The target is a bacterial CENP-V/GFA domain-containing protein.

Target sequence: MPSLLTLQGSCLCGAIGFEAKGAFTGFYLCHCQHCQKDTGSAHGANVFLEGATIEWLKGVAALTTYTLPGTRHSKSFCQHCGSALPTLNGSDLRVPAGCLDKAPPLTPSAHLFTASMAQWEPALGDIPRFKALP

Starting binder, a nanobody numbered sequentially along its chain: EVQLVESGGGVVQPGGSLRLSCAASGFTISEKAMYWYRQAAGIERELIASIDMYGLKKYADSVKGRFTISRDNSENTMYLQMNSLRAEDTGLYYCVKLRPVTEEYPEHSFVWGQGTLVTVSS

This is the structural model for those sequences.
Amino acid sequence: MPSLLTLQGSCLCGAIGFEAKGAFTGFYLCHCQHCQKDTGSAHGANVFLEGATIEWLKGVAALTTYTLPGTRHSKSFCQHCGSALPTLNGSDLRVPAGCLDKAPPLTPSAHLFTASMAQWEPALGDIPRFKALP
Amino acid sequence: EVQLVESGGGVVQPGGSLRLSCAASGFTISEKAMYWYRQAAGIERELIASIDMYGLKKYADSVKGRFTISRDNSENTMYLQMNSLRAEDTGLYYCVKLRPVTEEYPEHSFVWGQGTLVTVSS
């Protein structure tokens, strides 16, 4: 059975809050260069819902969406703090995992586009780990 | 306008194979998650296989290793290849997709095909 999820989240500054509902179809880590540029990091982490709805609990006027011309790549974000927020296309919802206030009981489904991953990413398991700053 | 039509069911002996088809219309099959369900007599429908918009396939433990979900985007058709069939695989097989949320259908709902009957008997 496709799992029906209720997800709650907010932007970094707290101006925008949301509740999303829909059928879970995948949780993916995308390592392509657009996702690297979009996030400023090694990959984008997104939960995908179909048959989805989103209720903007507050602050929706600050929601901004940008689509890279000539591509299907888009991002939604808070205009005040820049942090990533869900994008709804029809009833298909892409939810950045980092904007969720409570971790869903989900693990990533797969890595995508690892052929394009950042050169520094494969070594992450071998670098020192600290519980806080050293 | 979204329609799903299953075909390919039939009678087969244990250990045999069948290939089910699900012809889709009203949407592009490669853009959506698609599902196969089955229903044996007297039991609730069981999700047995899925394929998502990136092509990641998932299977119920009861069919893993024996069934393969696939799709042909040029024909807008999903398939279920069923090998090593067993008596417990007997049932009505449905292809399923989530219905778009619209003003007409504002709630979560599913589009079901009519089903195709698979009978495994000696």
């Amino acid at each position: 059975m496709p799992s029906l999820l209720t997800l709650q989240g907010s932007c970094l500054c707290g101006a925008i809050g949301f509740e999303a509902k829909g059928a879970f179809t995948g949780f993916y880590l995308c390592h392509c260069q657009h996702c690297q540029k979009d996030t400023g990091s090694a990959h984008g982490a997104n939960v995908f819902l179909e048959g989805a709805t989103i209720e903007w609990l507050k602050g929706v006027a600050a929601l901004t969406t940008y689509t890279l011309p000539g591509t299907r790549h888009s991002k939604s974000f808070c205009q005040h703090c820049g942090s990533a927020l869900p994008t709804l296309n029809g009833s298909d919802l892409r939810v950045p995992a980092g904007c969720l206030d409570k971790a869903p009981p989900l693990t990533p489904s797969a890595h995508l586009f690892t052929a394009s991953m950042a050169q520094w990413e494969p070594a992450l398991g071998d670098i020192p780990r600290f519980k806080a700053l050293p | 306008e979204v329609q799903l039509v299953e075909s390919g069911g039939g009678v087969v002996q244990p250990g045999g194979s069948l290939r089910l088809s699900c012809a889709a219309s009203g949407f592009t099959i490669s853009e959506k998650a698609m599902y196969w369900y089955r229903q044996a007599a007297g039991i609730e429908r069981e999700l047995i296989a899925s394929i998502d918009m990136y092509g990641l396939k998932k299977y119920a433990d009861s069919v893993k290793g024996r069934f393969t979900i696939s799709r042909d985007n040029s024909e807008n058709t999903m398939y279920l290849q069923m090998n090593s069939l067993r008596a417990e695989d007997t049932g009505l097989y449905y292809c399923v997709k989530l219905r778009p949320v619209t003003e007409e259908y504002p709630e979560h709902s599913f589009v079901w095909g009519q089903g195709t009957l698979v009978t495994v008997s000696s």

All structures and outcomes here are computed predictions, and none is a laboratory measurement.

The first candidate is L56Y, and the predicted call is reduced binding. In the parent, the best design so far, L56 in the binder's CDR2 loop rests against target Y28 and S109. The tyrosine variant cannot be placed reliably on the target, so its contacts are unknown. The larger ring may not fit where leucine does. The parent keeps L56.

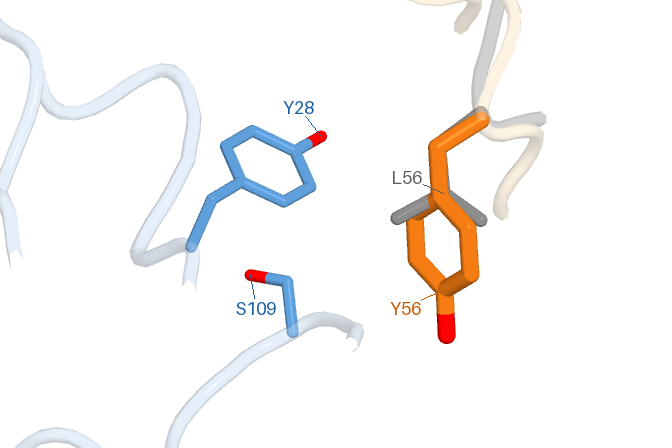
L56Y beside target Y28 and S109, with the old side chain in gray, the new one in orange and target residues in blue. Throughout, dashed lines are the polar contacts of just the one model drawn; some don't hold up in repeat predictions, and the text doesn't count them.

The verdict on H108P is improved predicted binding. The histidine, in CDR3, lies against target G22 and hydrogen bonds to the backbone of G51. Proline gives up that bond, stays on G22 and adds a contact with target L4. A compact nonpolar ring seems to suit this patch better, and it may also stiffen the loop. This candidate becomes the parent.

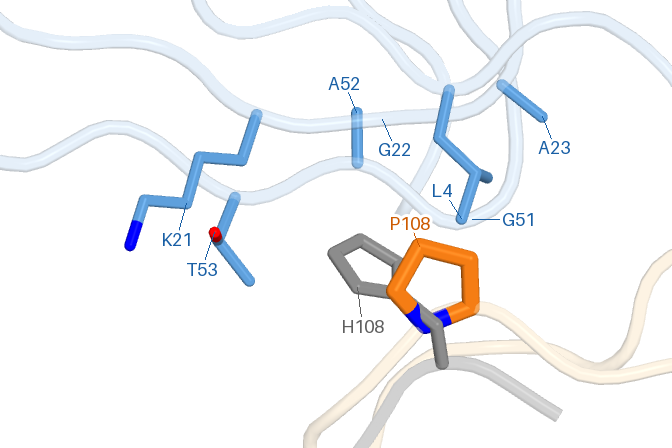
H108P with target L4, K21 to A23 and G51 to T53.

L56V has essentially no effect on predicted binding. The shorter valine still meets target Y28 but no longer reaches S109, which suggests that the S109 contact matters little. Together with L56Y, this points to a position that tolerates a smaller aliphatic side chain more readily than a large aromatic one. The mutation is not kept.

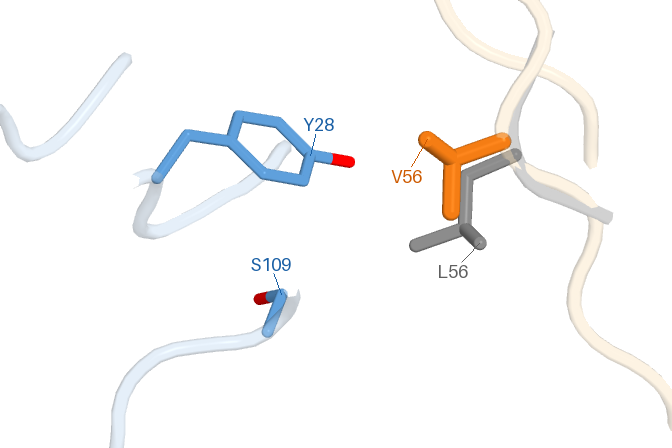
L56V next to target Y28 and S109.

K32N+Y54I in the binder is expected to lower affinity for the target sharply. In the parent, K32 in CDR1 forms a salt bridge with target D92, while Y54 in CDR2 nestles against target Y28, F48 and L112. The variant has no dependable modelled pose. Asparagine lacks the charge for the salt bridge and isoleucine lacks the broad ring face, so either mutation or both could be responsible. Neither is carried forward.

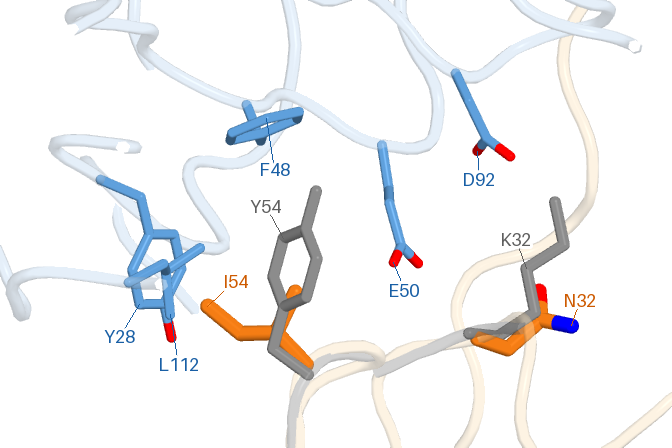
K32N+Y54I laid onto the parent's pose, with target Y28, F48, E50, D92 and L112.

With M53R+V101P, the modelled complex seems much more loosely bound. In CDR2, M53 makes a hydrophobic contact with target F48. Arginine trades this for a salt bridge with target D92, but also brings its positive charge close to target R72. In CDR3, V101 touches target G51, T53 and S91 and hydrogen bonds to S91 through its backbone. Proline, which has no backbone NH to donate, retains only G51 and T53. Target M1 also loses binder Y37 and F110 as partners and gains L47. The cost cannot be divided between the two mutations, and both are dropped.

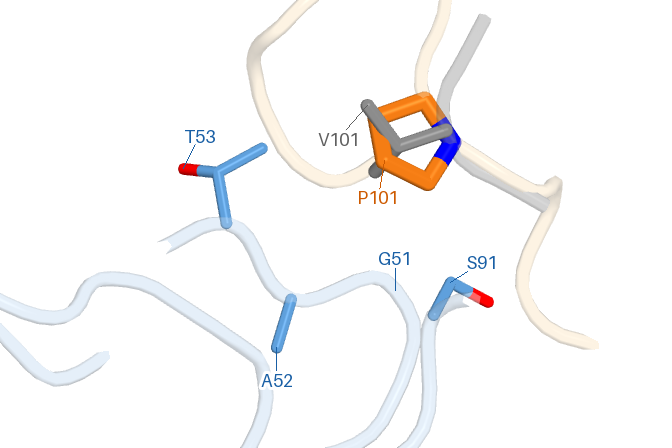
V101P with target G51, A52, T53 and S91.

The effect of Y35M on predicted binding is strongly negative. Both side chains at this CDR1 position contact target P2, while the neighbouring target M1 exchanges binder F110 for L47. These modest changes do not readily explain so large a loss. One possibility is that a flat aromatic ring supports the target's proline much better than a flexible methionine does. Y35 stays.

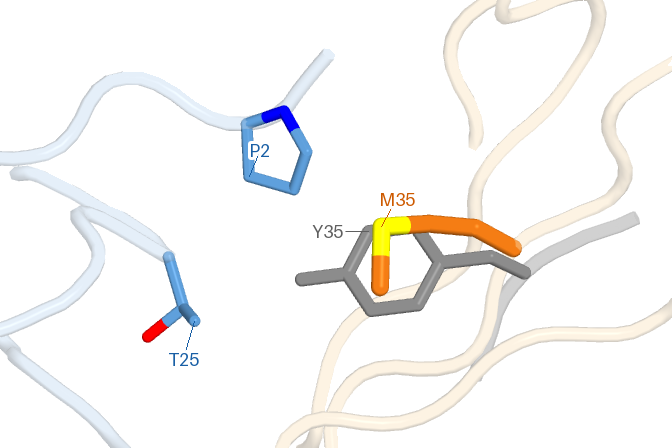
Y35M near target P2 and T25.

For L98F, the predicted call is weaker binding. L98 in CDR3 sits against target P2, A23 and E50. Phenylalanine keeps A23 and E50 but reaches target L4 in place of P2, and binder P108 loses its own contact with L4. The larger ring may be crowding its neighbour. A salt bridge appears between binder E31 and target R72, evidently without making up the difference. The parent is unchanged.

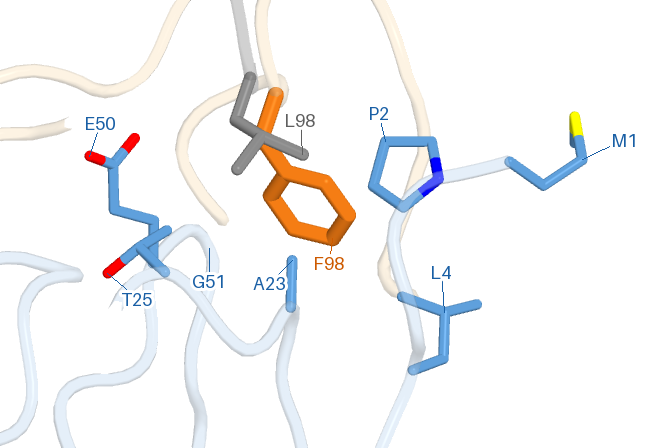
L98F among target residues including P2, L4, A23 and E50.

The verdict on A33K+Y54F is stronger predicted binding. In CDR1, lysine preserves alanine's contact with target T25 and its backbone hydrogen bond to target E50. In CDR2, phenylalanine meets the same target residues as tyrosine, namely Y28, F48 and L112. Removing a hydroxyl may suit that hydrophobic patch, and a positive charge may be welcome near E50. However, the unchanged contacts do not explain the gain or show which mutation supplies it. Both enter the parent.

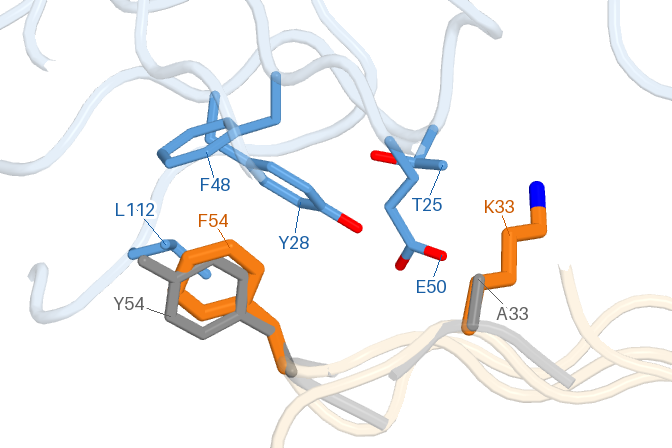
A33K+Y54F with target T25, Y28, F48, E50 and L112.

K33S makes no appreciable difference to predicted binding. Serine keeps the backbone hydrogen bond to target E50 and adds another hydrogen bond to the same residue. In exchange, it loses touch with target T25, and binder K32 no longer leans on E50. These changes may offset one another, and the lysine's charge appears dispensable. The parent retains K33.

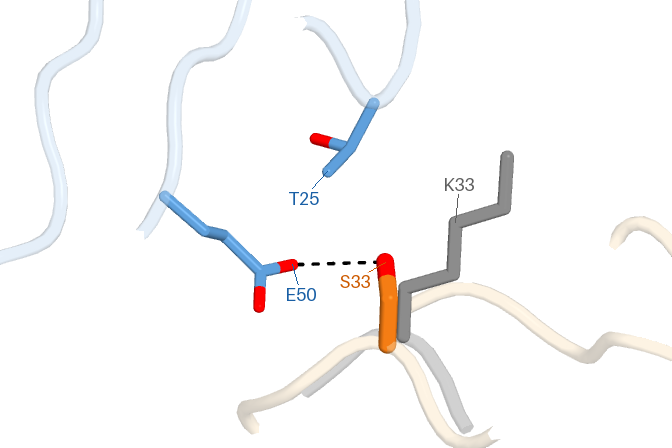
K33S beside target T25 and E50.

F54V in the binder is expected to lower affinity for the target. Valine still touches target Y28 and L112 but falls short of F48. Because this mutation comes alone, it gives clearer evidence than K32N+Y54I that position 54 benefits from a side chain broad enough to span the patch, probably helped by contact between aromatic rings. F54 remains.

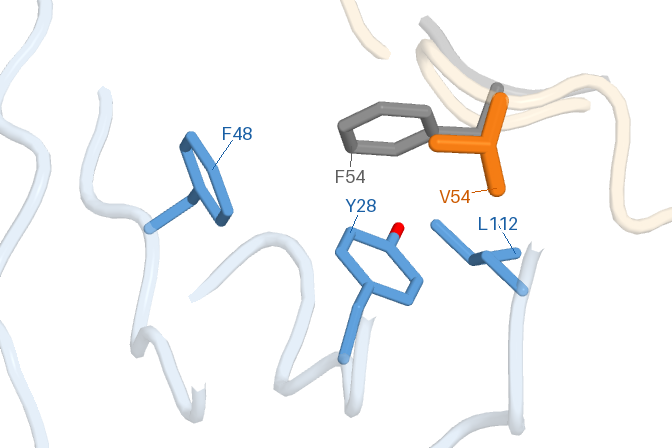
F54V against target Y28, F48 and L112.

With L98P, the modelled complex seems more tightly bound. Proline holds on to target A23 and E50 and lets go of P2. Around it, binder framework residue Y37 now settles against target M1 and P2, and binder P108 reaches target K21, although binder F110 leaves M1. Where phenylalanine appeared to crowd this site, a more compact residue may let the surrounding side chains fit better. L98P is carried forward.

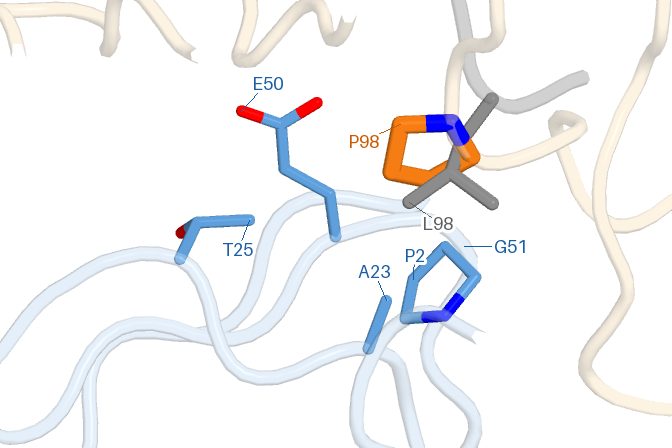
L98P with target P2, A23, T25, E50 and G51.

The effect of K33S on predicted binding, now in the parent containing P98, is neutral. Here lysine hydrogen bonds to the backbone of target T25. Serine replaces that bond with one to target E50, while preserving both the packing against T25 and its own backbone bond to E50. One polar contact seems to stand in for another, and K33 again stays.

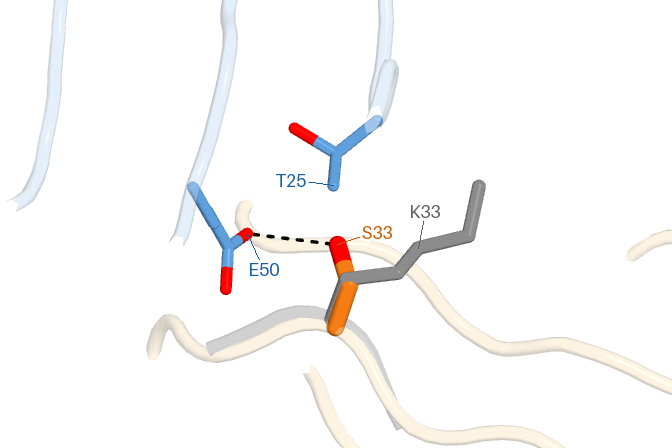
K33S in close-up with target T25 and E50.

Next comes E31T, for which the predicted call is little or no change in binding. E31 in CDR1 forms a salt bridge with target R72, whereas threonine only grazes target E50. The bridge therefore appears to contribute little, as is common when charged groups can interact with water instead. The parent keeps E31.

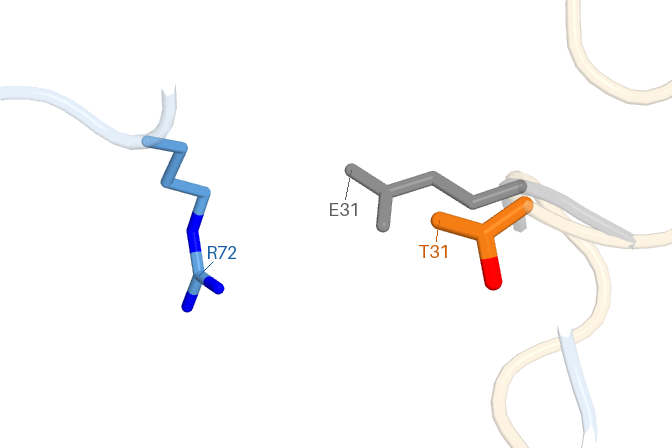
E31T near target R72.

The verdict on P98I is roughly unchanged predicted binding. Isoleucine maintains the contacts with target A23 and E50 and adds P2. Meanwhile, binder Y37 comes off target P2, binder P108 off K21 and binder F110 off L4. Since isoleucine does about as well, proline's backbone constraint is unlikely to be essential. Side-chain shape may matter more, though isoleucine touches the same residues that leucine did, so its contacts do not settle the question. P98 is retained.

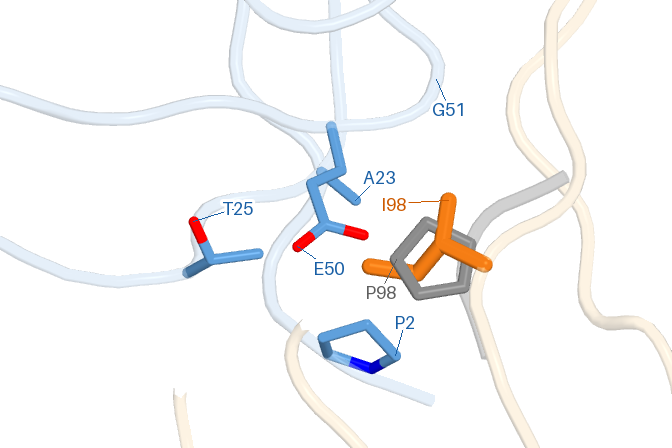
P98I with target P2, A23, T25, E50 and G51.

E31D+K33N weakens predicted binding. The shorter aspartate loses the salt bridge to target R72 and finds no lasting partner. Asparagine keeps the T25 contact and the backbone bond to E50, but hydrogen bonds to the target backbone at F24 instead of T25. Elsewhere, binder K97 gains a salt bridge with target E50, and binder P108 meets target T53. Losing the R72 bridge was tolerated in E31T, as was losing the lysine in K33S, so the contacts offer no clear cause for the decline. Neither mutation is kept.

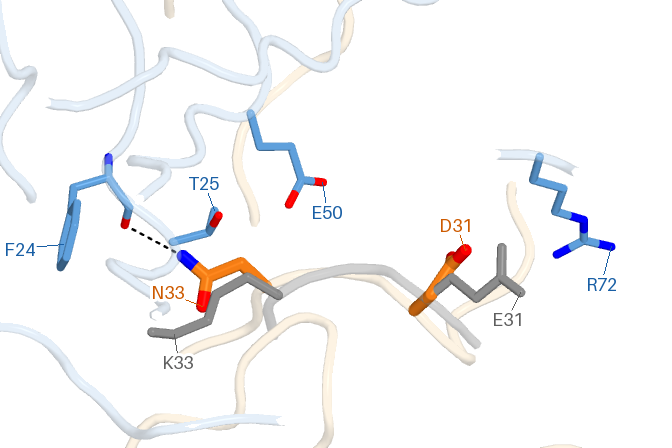
E31D+K33N with target F24, T25, E50 and R72.

The best design overall carries A33K+Y54F+L98P+H108P. It is predicted to bind far better than the starting nanobody, and its interface is modelled with confidence.

Final sequence: EVQLVESGGGVVQPGGSLRLSCAASGFTISEKKMYWYRQAAGIERELIASIDMFGLKKYADSVKGRFTISRDNSENTMYLQMNSLRAEDTGLYYCVKPRPVTEEYPEPSFVWGQGTLVTVSS

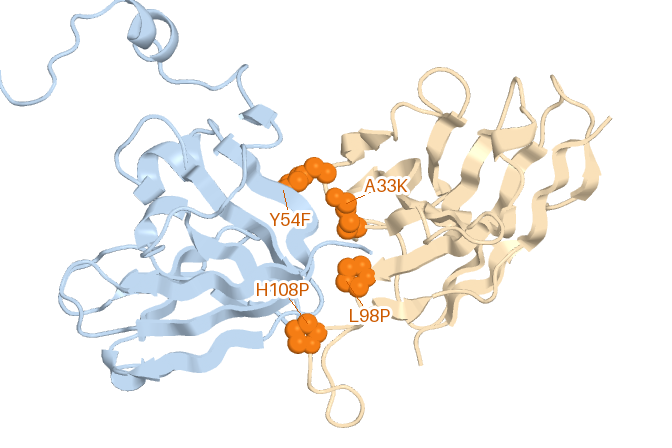
The whole final complex, with the target in pale blue, the binder in pale orange and the side chains that differ from the start as orange spheres.

The predictions favor a binder that fits two largely nonpolar regions of this target. At the patch formed by target Y28, F48 and L112, they favor an aromatic residue at binder position 54, where valine does worse than phenylalanine. Alongside it, binder M53 covers F48, binder D52 hydrogen bonds to Y28, and position 56 takes leucine or valine in preference to tyrosine. At the target's N-terminus and the nearby K21 to A23 strand, they favor tyrosine at binder position 35, proline at 108, and proline or isoleucine at 98, with binder Y37, F110 and W112 completing the packing.

Among polar contacts, the best design keeps backbone hydrogen bonds from binder position 33 to target E50 and from binder V101 to target S91, plus the salt bridge from binder K32 to target D92, though none is tested in isolation. Position 33 accepts lysine or serine, and position 31 glutamate or threonine. The predictions argue against replacing the ring at 35 with methionine, shrinking the ring at 54 to a small aliphatic side chain, and adding aromatic bulk at 56 or 98. They also disfavor E31D+K33N and, much more strongly, K32N+Y54I and M53R+V101P.